# Minibinder design against peptide-methionine (R)-S-oxide reductase

The target was a eukaryotic peptide-methionine (R)-S-oxide reductase.

Target sequence: MASGGSSKQRSEEEWRAILSPEQFRILRQKGTELPGTGEYNKFKADGVYNCAGCGTPLYKSDTKFDSGCGWPAFFEGLPGAINRTPDPDGRRVEITCAACGGHLGHVFKGEGFKTPTDERHCVNSVSIKFTPAS

Starting binder: VLKIKYTKEDYEEILKLAMEILEEYPEYFKSEEDRLNFAKFAVNWFLLKYGSEEDLAYRYDEFNYHPDLKMIKLAEKVVEKLKELLQ

Folding the sequences together gives this model.
């Protein structure tokens, strides 16, 4: 019987033991998956996208939209689930899982998509795991 | 669209062509290194769209990043110019 769910903090060695090499490169080393290759790039289904590292719910499927940009895109994260940190170069804003610090991608604002927030959370498929609604 | 297999030497030529195309857009880059990194990203995008699945093994993995919409439009322009030059 699982007693406590996923741990939110782990050493990098523990993460390396749990994550696939590509998951580790992206979630822990802040890599970016090749555009157009991700499992969830064109995927559409009702449910929740969770952090692939720690299992924390991050995005509801009804916030996912087709941006045409080669990665999964969401216009809004679940309350408190997403941290934002400006990149050192000042050009982009990194988004991470608030619970474990896993790298998700970047968020852009003001691009003119017809969505409620006019934000695009551009997220690596490798950083998330879908759980169907049913 | 017909997928084409590119050799490793073709990738070096494709990168050179991408760099030449980007010389027309100096305002987008803070440095030559910045332009080179974007050129590598654009080559990856080109290979995704027009290369075979085996060609993805020669991609520049360390130079992928999530671009804003302005940079996406530039990458698309580079990819289409590469298609015209190579196909």
């Amino acid at each position: 019987m699982a007693s406590g769910g996923s741990s939110k903090q782990r050493s990098e060695e523990e993460w390396r033991a749990i994550l696939s090499p590509e998951q580790f490169r992206i979630l822990r080393q802040k890599g970016t998956e090749l555009p157009g290759t991700g499992e969830y790039n064109k995927f559409k289904a009702d449910g929740v996208y969770n952090c692939a590292g720690c299992g924390t719910p991050l995005y509801k499927s009804d916030t996912k939209f087709d941006s045409g940009c080669g990665w999964p895109a969401f216009f809004e994260g679940l309350p408190g689930a997403i941290n934002r940190t400006p990149d050192p170069d000042g050009r982009r804003v990194e988004i991470t899982c608030a619970a474990c610090g896993g790298h998700l991608g970047h968020v852009f604002k003001g691009e003119g998509f017809k969505t409620p927030t006019d934000e695009r959370h551009c997220v690596n498929s490798v950083s998330i795991k879908f759980t169907p609604a049913s | 669209v017909l997928k084409i297999k590119y050799t490793k030497e073709d990738y070096e030529e494709i990168l050179k062509l991408a760099m030449e195309i980007l010389e027309e857009y100096p305002e987008y880059f803070k440095s030559e290194e910045d332009r080179l990194n974007f050129a590598k990203f654009a080559v990856n995008w080109f290979l995704l769209k027009y290369g075979s699945e085996e060609d993805l093994a020669y991609r520049y993995d360390e130079f992928n990043y999530h671009p804003d919409l302005k940079m996406i439009k530039l990458a698309e322009k580079v990819v289409e110019k590469l298609k015209e030059l190579l196909q």

All structures and outcomes below were predicted by computation and judged at the binding interface, not measured.

## D61E, H66M and I72M

D61E, H66M and I72M together improved predicted binding. Binder Met66 gave up histidine's side-chain hydrogen bonds but stayed against target Trp71, Cys122 and Val123, a largely nonpolar pocket that plausibly suited methionine. Binder Met72 still met target Cys69, while Glu61 remained peripheral. No single replacement could be credited, and this candidate became the template.

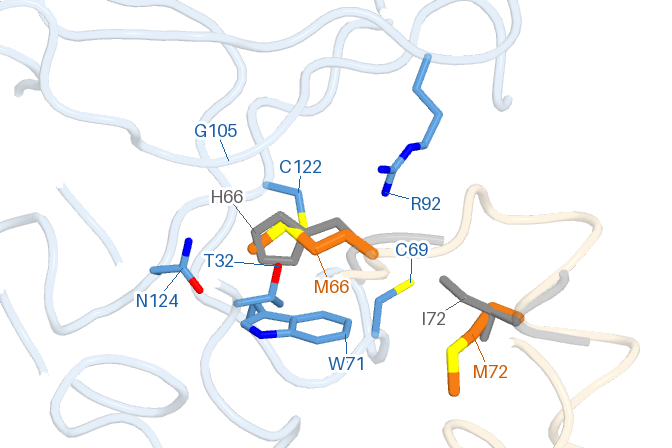
H66M and I72M near target Cys69, Trp71 and Cys122, with old side chains gray, new ones orange and target residues blue. In every panel, a dashed line is a polar contact in that particular model; the discussion ignores those that don't recur across predictions.

## E61D, M66L and D68F

With E61D, M66L and D68F, predicted binding fell sharply. Binder Met66 had occupied the pocket and Asp68 had rested against target Phe108, but the candidate could not be placed reliably, leaving the cause unknown. The template was kept.

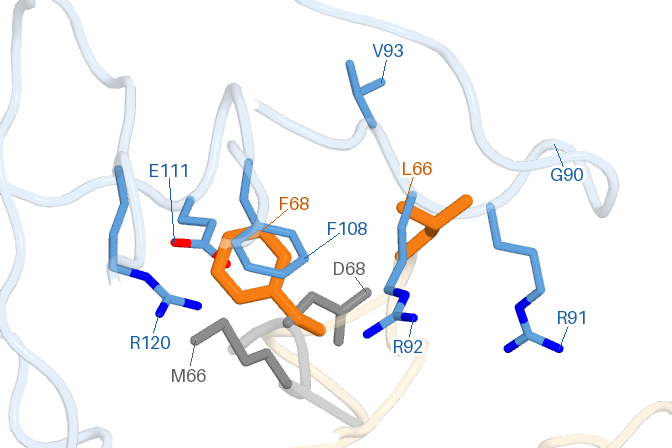
M66L and D68F overlaid on the template's pose, near target Arg92, Phe108 and Arg120.

## Y28D, P67Y and D68M

Y28D, P67Y and D68M were expected to reduce affinity greatly and were dropped. No dependable binding arrangement emerged. Binder Pro67 had touched target Trp71 and hydrogen-bonded through its backbone to target Arg120, so losing its rigid ring may have unsettled the loop.

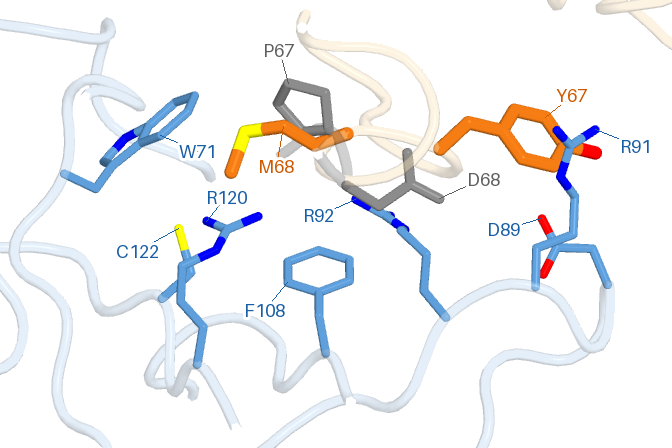
P67Y and D68M overlaid on the template's pose, near target Trp71, Phe108 and Arg120.

## L56Y, R59F and M66V

Combining L56Y, R59F and M66V greatly reduced predicted binding, so the template stood. Binder Tyr56 reached target Leu34 and Thr37, but Phe59 lost arginine's contact with Leu34. Binder Val66 no longer reached target Thr32, Gly105, Val123 or Asn124, suggesting that a short, branched side chain underfilled the pocket.

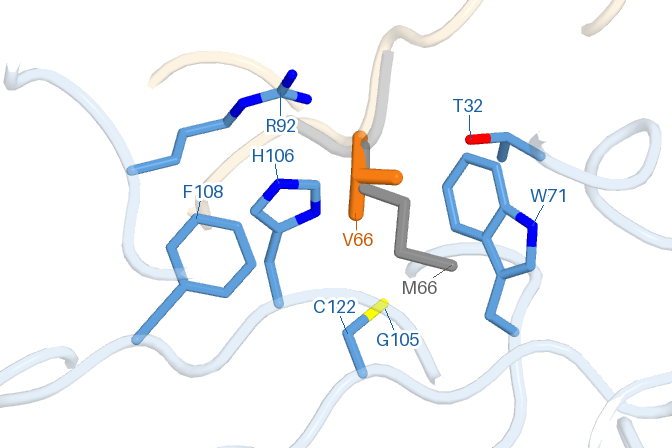
M66V among target Thr32, Trp71, Phe108 and Cys122.

## F41L, R59L and L69I

F41L, R59L and L69I left predicted binding essentially unchanged and were not adopted. In the binder, Leu41 lost contact with target Pro35 and Trp71, Leu59 only grazed target Leu34, and Ile69 preserved contacts with target Glu111 and Phe113. The contacts did not explain why these losses were tolerated.

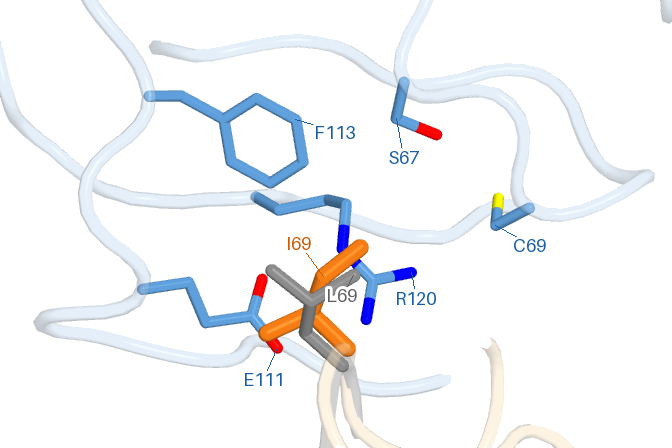
L69I beside target Glu111 and Phe113.

## F41L and Y65F

Pairing F41L with Y65F reduced predicted binding, and the template remained. This time binder Leu41 retained target Pro35 and Trp71. Binder Phe65 lost tyrosine's faint contact with target Arg92, and binder Lys30 left target Arg91. These small shifts offered no clear explanation.

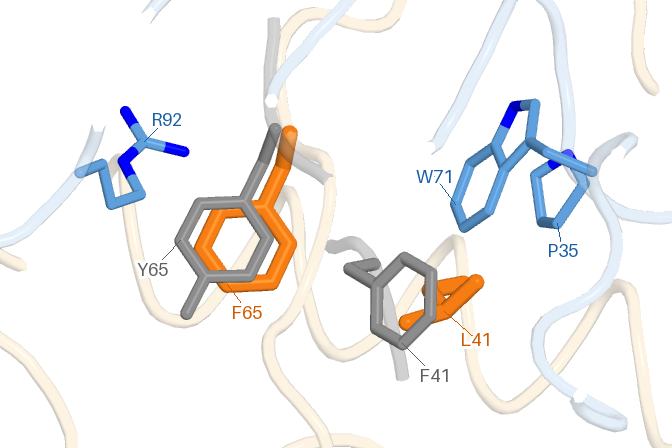
F41L and Y65F near target Pro35, Trp71 and Arg92.

## Y28E and N64K

Y28E and N64K were expected to enhance affinity greatly. Binder Glu28 gained a backbone hydrogen bond to target Arg91, which lost its salt bridge with binder Asp34 and its like-charge neighbor, binder Lys30.

Binder Lys64 surrendered asparagine's hydrogen bond to target Thr32, while the adjacent Phe63 formed backbone hydrogen bonds to target Arg25 and Thr32. The benefit may therefore have come from a better-seated loop more than from the new charges. This candidate became the template.

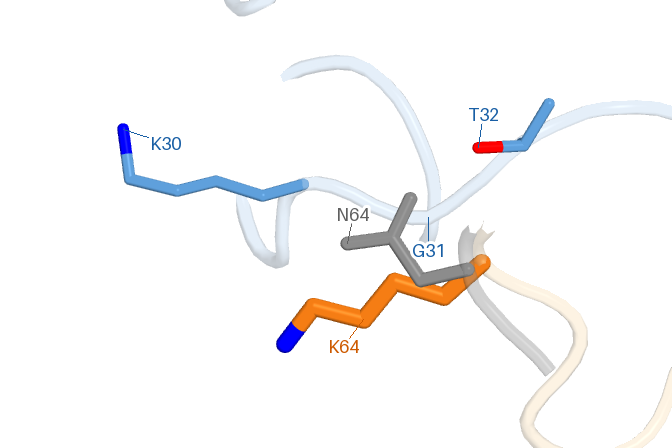
N64K beside target Lys30, Gly31 and Thr32.

## L56F and K64Y

After L56F and K64Y, predicted binding was much reduced, and neither was kept. Binder Phe56 lost leucine's contact with target Leu34. Binder Tyr64 leaned on target Thr32, but its neighbor Phe63 lost both backbone hydrogen bonds, suggesting that the added rings displaced the loop.

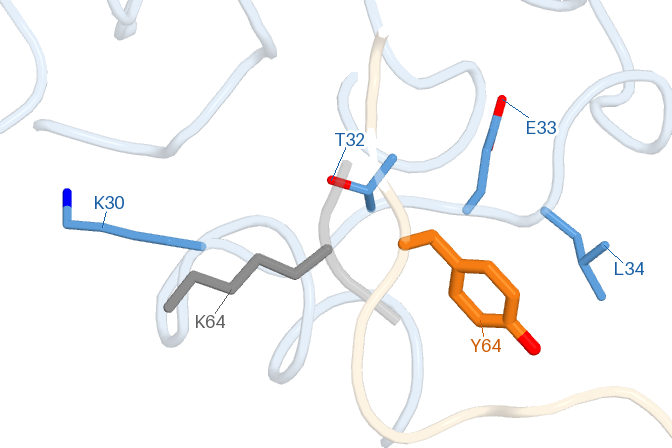
K64Y near target Lys30, Thr32 and Leu34.

## W45F, Y60R and M72N

W45F, Y60R and M72N reduced predicted binding and were set aside. Binder Arg60 gained a salt bridge with target Glu22 but lost tyrosine's contacts with target Leu34 and Thr37. The binder's smaller Phe45 and Asn72 both withdrew from the surface around target Cys69. The lost packing probably outweighed the new charge pair.

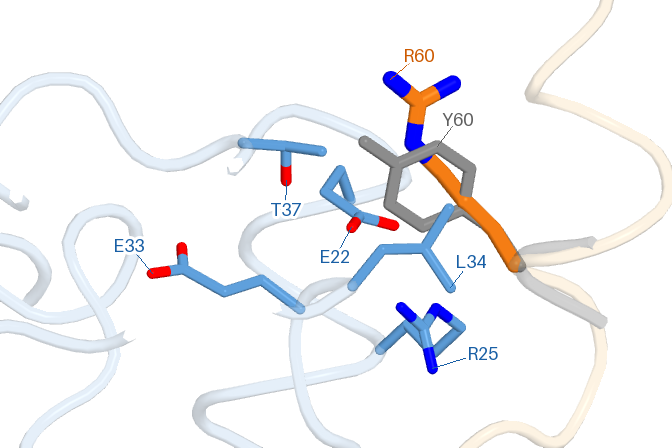
Y60R near target Glu22, Arg25, Leu34 and Thr37.

## D68S and L69I

The candidate carrying D68S and L69I had lower predicted affinity and was passed over. Both positions kept their partners, although binder Arg59 left target Leu34. Since L69I had appeared in a neutral candidate, losing aspartate's charge was a possible cause, but the contacts did not establish it.

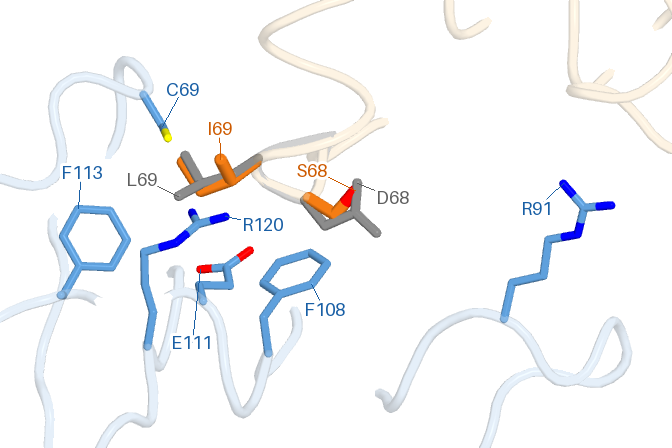
D68S and L69I beside target Phe108, Glu111 and Phe113.

## G51A, D55T and L69I

G51A, D55T and L69I were expected to reduce affinity, leaving the template in place. Binder positions 51 and 55 had no consistent target partner before or after, and Ile69 preserved leucine's contacts. The interface gave no explanation, though replacing a loop glycine can restrict backbone shape.

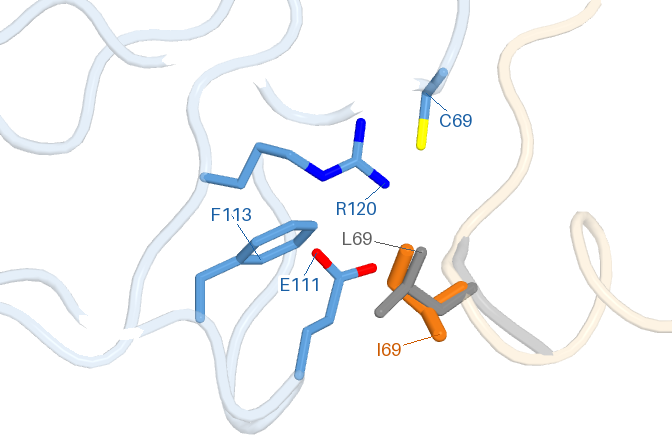
L69I near target Cys69, Glu111 and Phe113.

## K30S and M71Q

With K30S and M71Q, predicted binding dropped steeply, and both were discarded. Binder Ser30 lost lysine's hydrogen bond to the backbone of target Asp89, while binder Gln71 gained one to target Arg92. Backbone bonds from binder Phe63 to target Arg25 and binder Tyr65 to target Thr32 also disappeared, again suggesting a poorly seated loop.

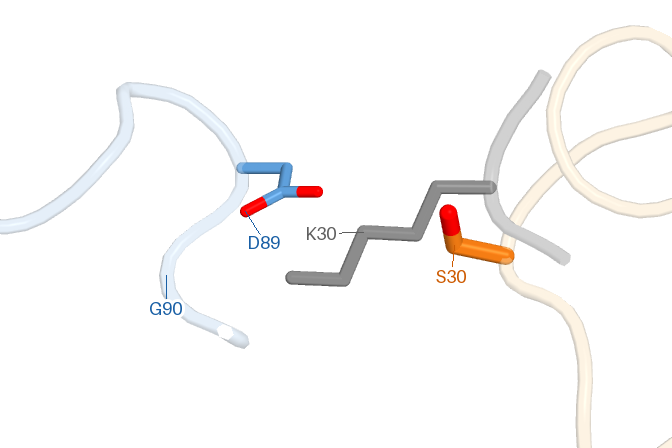
K30S beside target Asp89 and Gly90.

## K30S and F41L

K30S combined with F41L reduced predicted binding, so the template was retained. Here binder Ser30 did hydrogen-bond to target Asp89. However, binder Leu41 missed target Trp71, and binder Asn44, Trp45 and Arg59 each lost packing, which may have accounted for the decline.

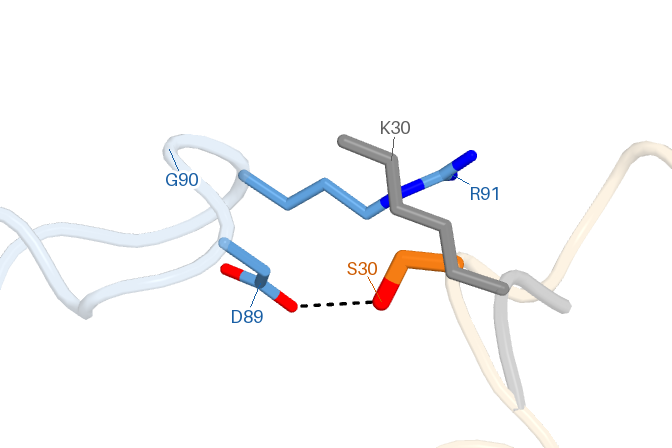
K30S near target Asp89, Gly90 and Arg91.

## L69F and M71V

L69F and M71V strongly reduced predicted binding and went no further. Binder Leu69 had lain against target Glu111 and Phe113, whereas Met71 had only brushed the target. Crowding by phenylalanine or weakening of the helix by valine was conceivable, but the candidate's placement was too uncertain to tell.

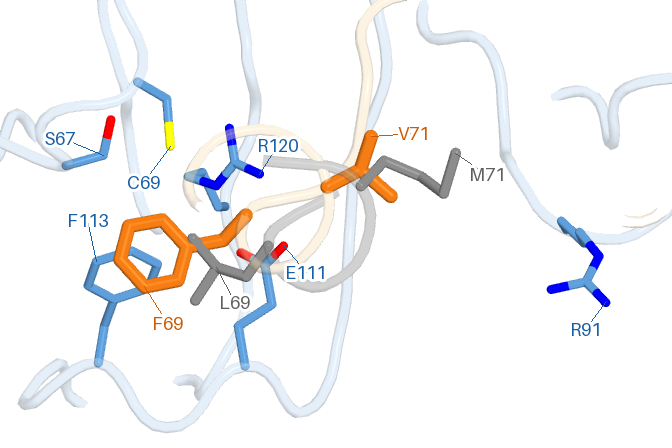
L69F and M71V near target Arg91, Glu111 and Phe113.

## N44L, L48Q and D68S

For N44L, L48Q and D68S, predicted affinity was far lower, and the template held. Binder Gln48 hydrogen-bonded to the backbone of target Pro35, but binder Leu44 lost that proline and binder Trp45 lost target Cys69 and Gly70. New polar contacts apparently could not offset the disturbed helix packing.

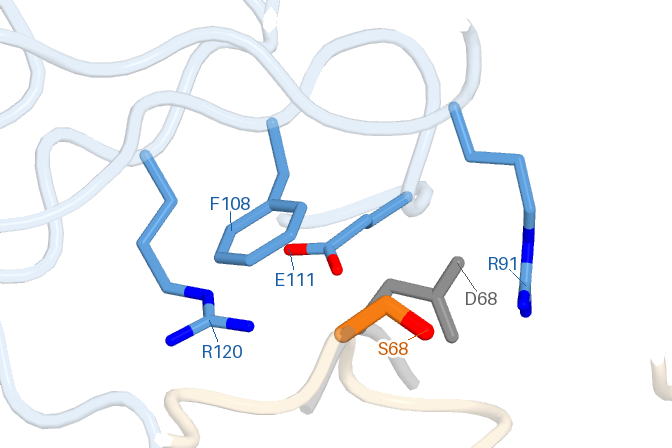
D68S near target Arg91, Phe108 and Arg120.

## F41Y and F63I

F41Y and F63I were expected to reduce affinity substantially and were not carried forward. Binder Tyr41 kept its packing and added a hydrogen bond to the backbone of target Cys69. Binder Ile63 lost packing against target Thr32 and Glu33 along with both backbone hydrogen bonds, suggesting that phenylalanine had helped position the main chain.

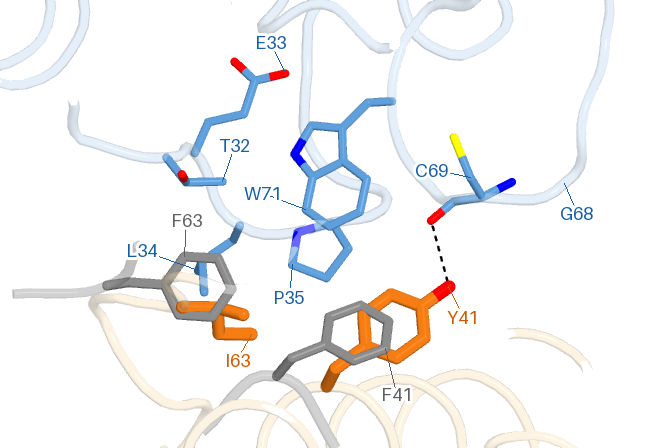
F41Y and F63I near target Thr32, Leu34, Pro35 and Trp71.

## The design with Y28E, D61E, N64K, H66M and I72M

The best design carried Y28E, D61E, N64K, H66M and I72M. Its predicted binding was greatly improved over the start, and its interface was modelled with confidence.

Final binder: VLKIKYTKEDYEEILKLAMEILEEYPEEFKSEEDRLNFAKFAVNWFLLKYGSEEDLAYRYEEFKYMPDLKMMKLAEKVVEKLKELLQ

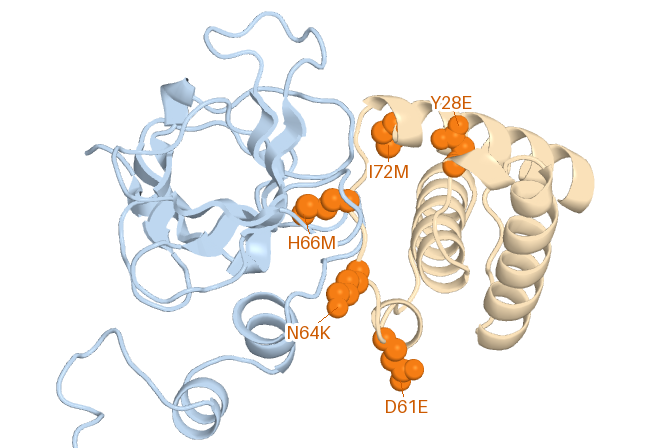
The whole final complex, with the target pale blue, the binder pale orange and side chains that differ from the start as orange spheres.

## What the predictions favored

The predictions favored a binder loop lying closely along target Thr32 to Pro35, with aromatic residues at binder positions 60 and 63. Every candidate that lost a backbone hydrogen bond at binder position 63 fared far worse. Binder Glu28 and Lys64 were favored as a pair, possibly for enabling that fit.

Long, flexible, nonpolar methionine appeared to suit binder position 66, in the pocket by target Trp71, and position 72, against target Cys69. The binder's rigid Pro67, acidic Asp68 and aliphatic Leu69 continued that surface, and its Lys30 reached target Asp89. On the binder's second helix, polar Asn44 and bulky Trp45 covered target Pro35, while evidence for a ring at position 41 was mixed.

The predictions argued against shortening binder residues 45, 63 or 66, adding rings at 56, 64 or 67 to 69, and trading packing for extra salt bridges or hydrogen bonds. Because replacements always came in groups, each single-position preference remained an inference.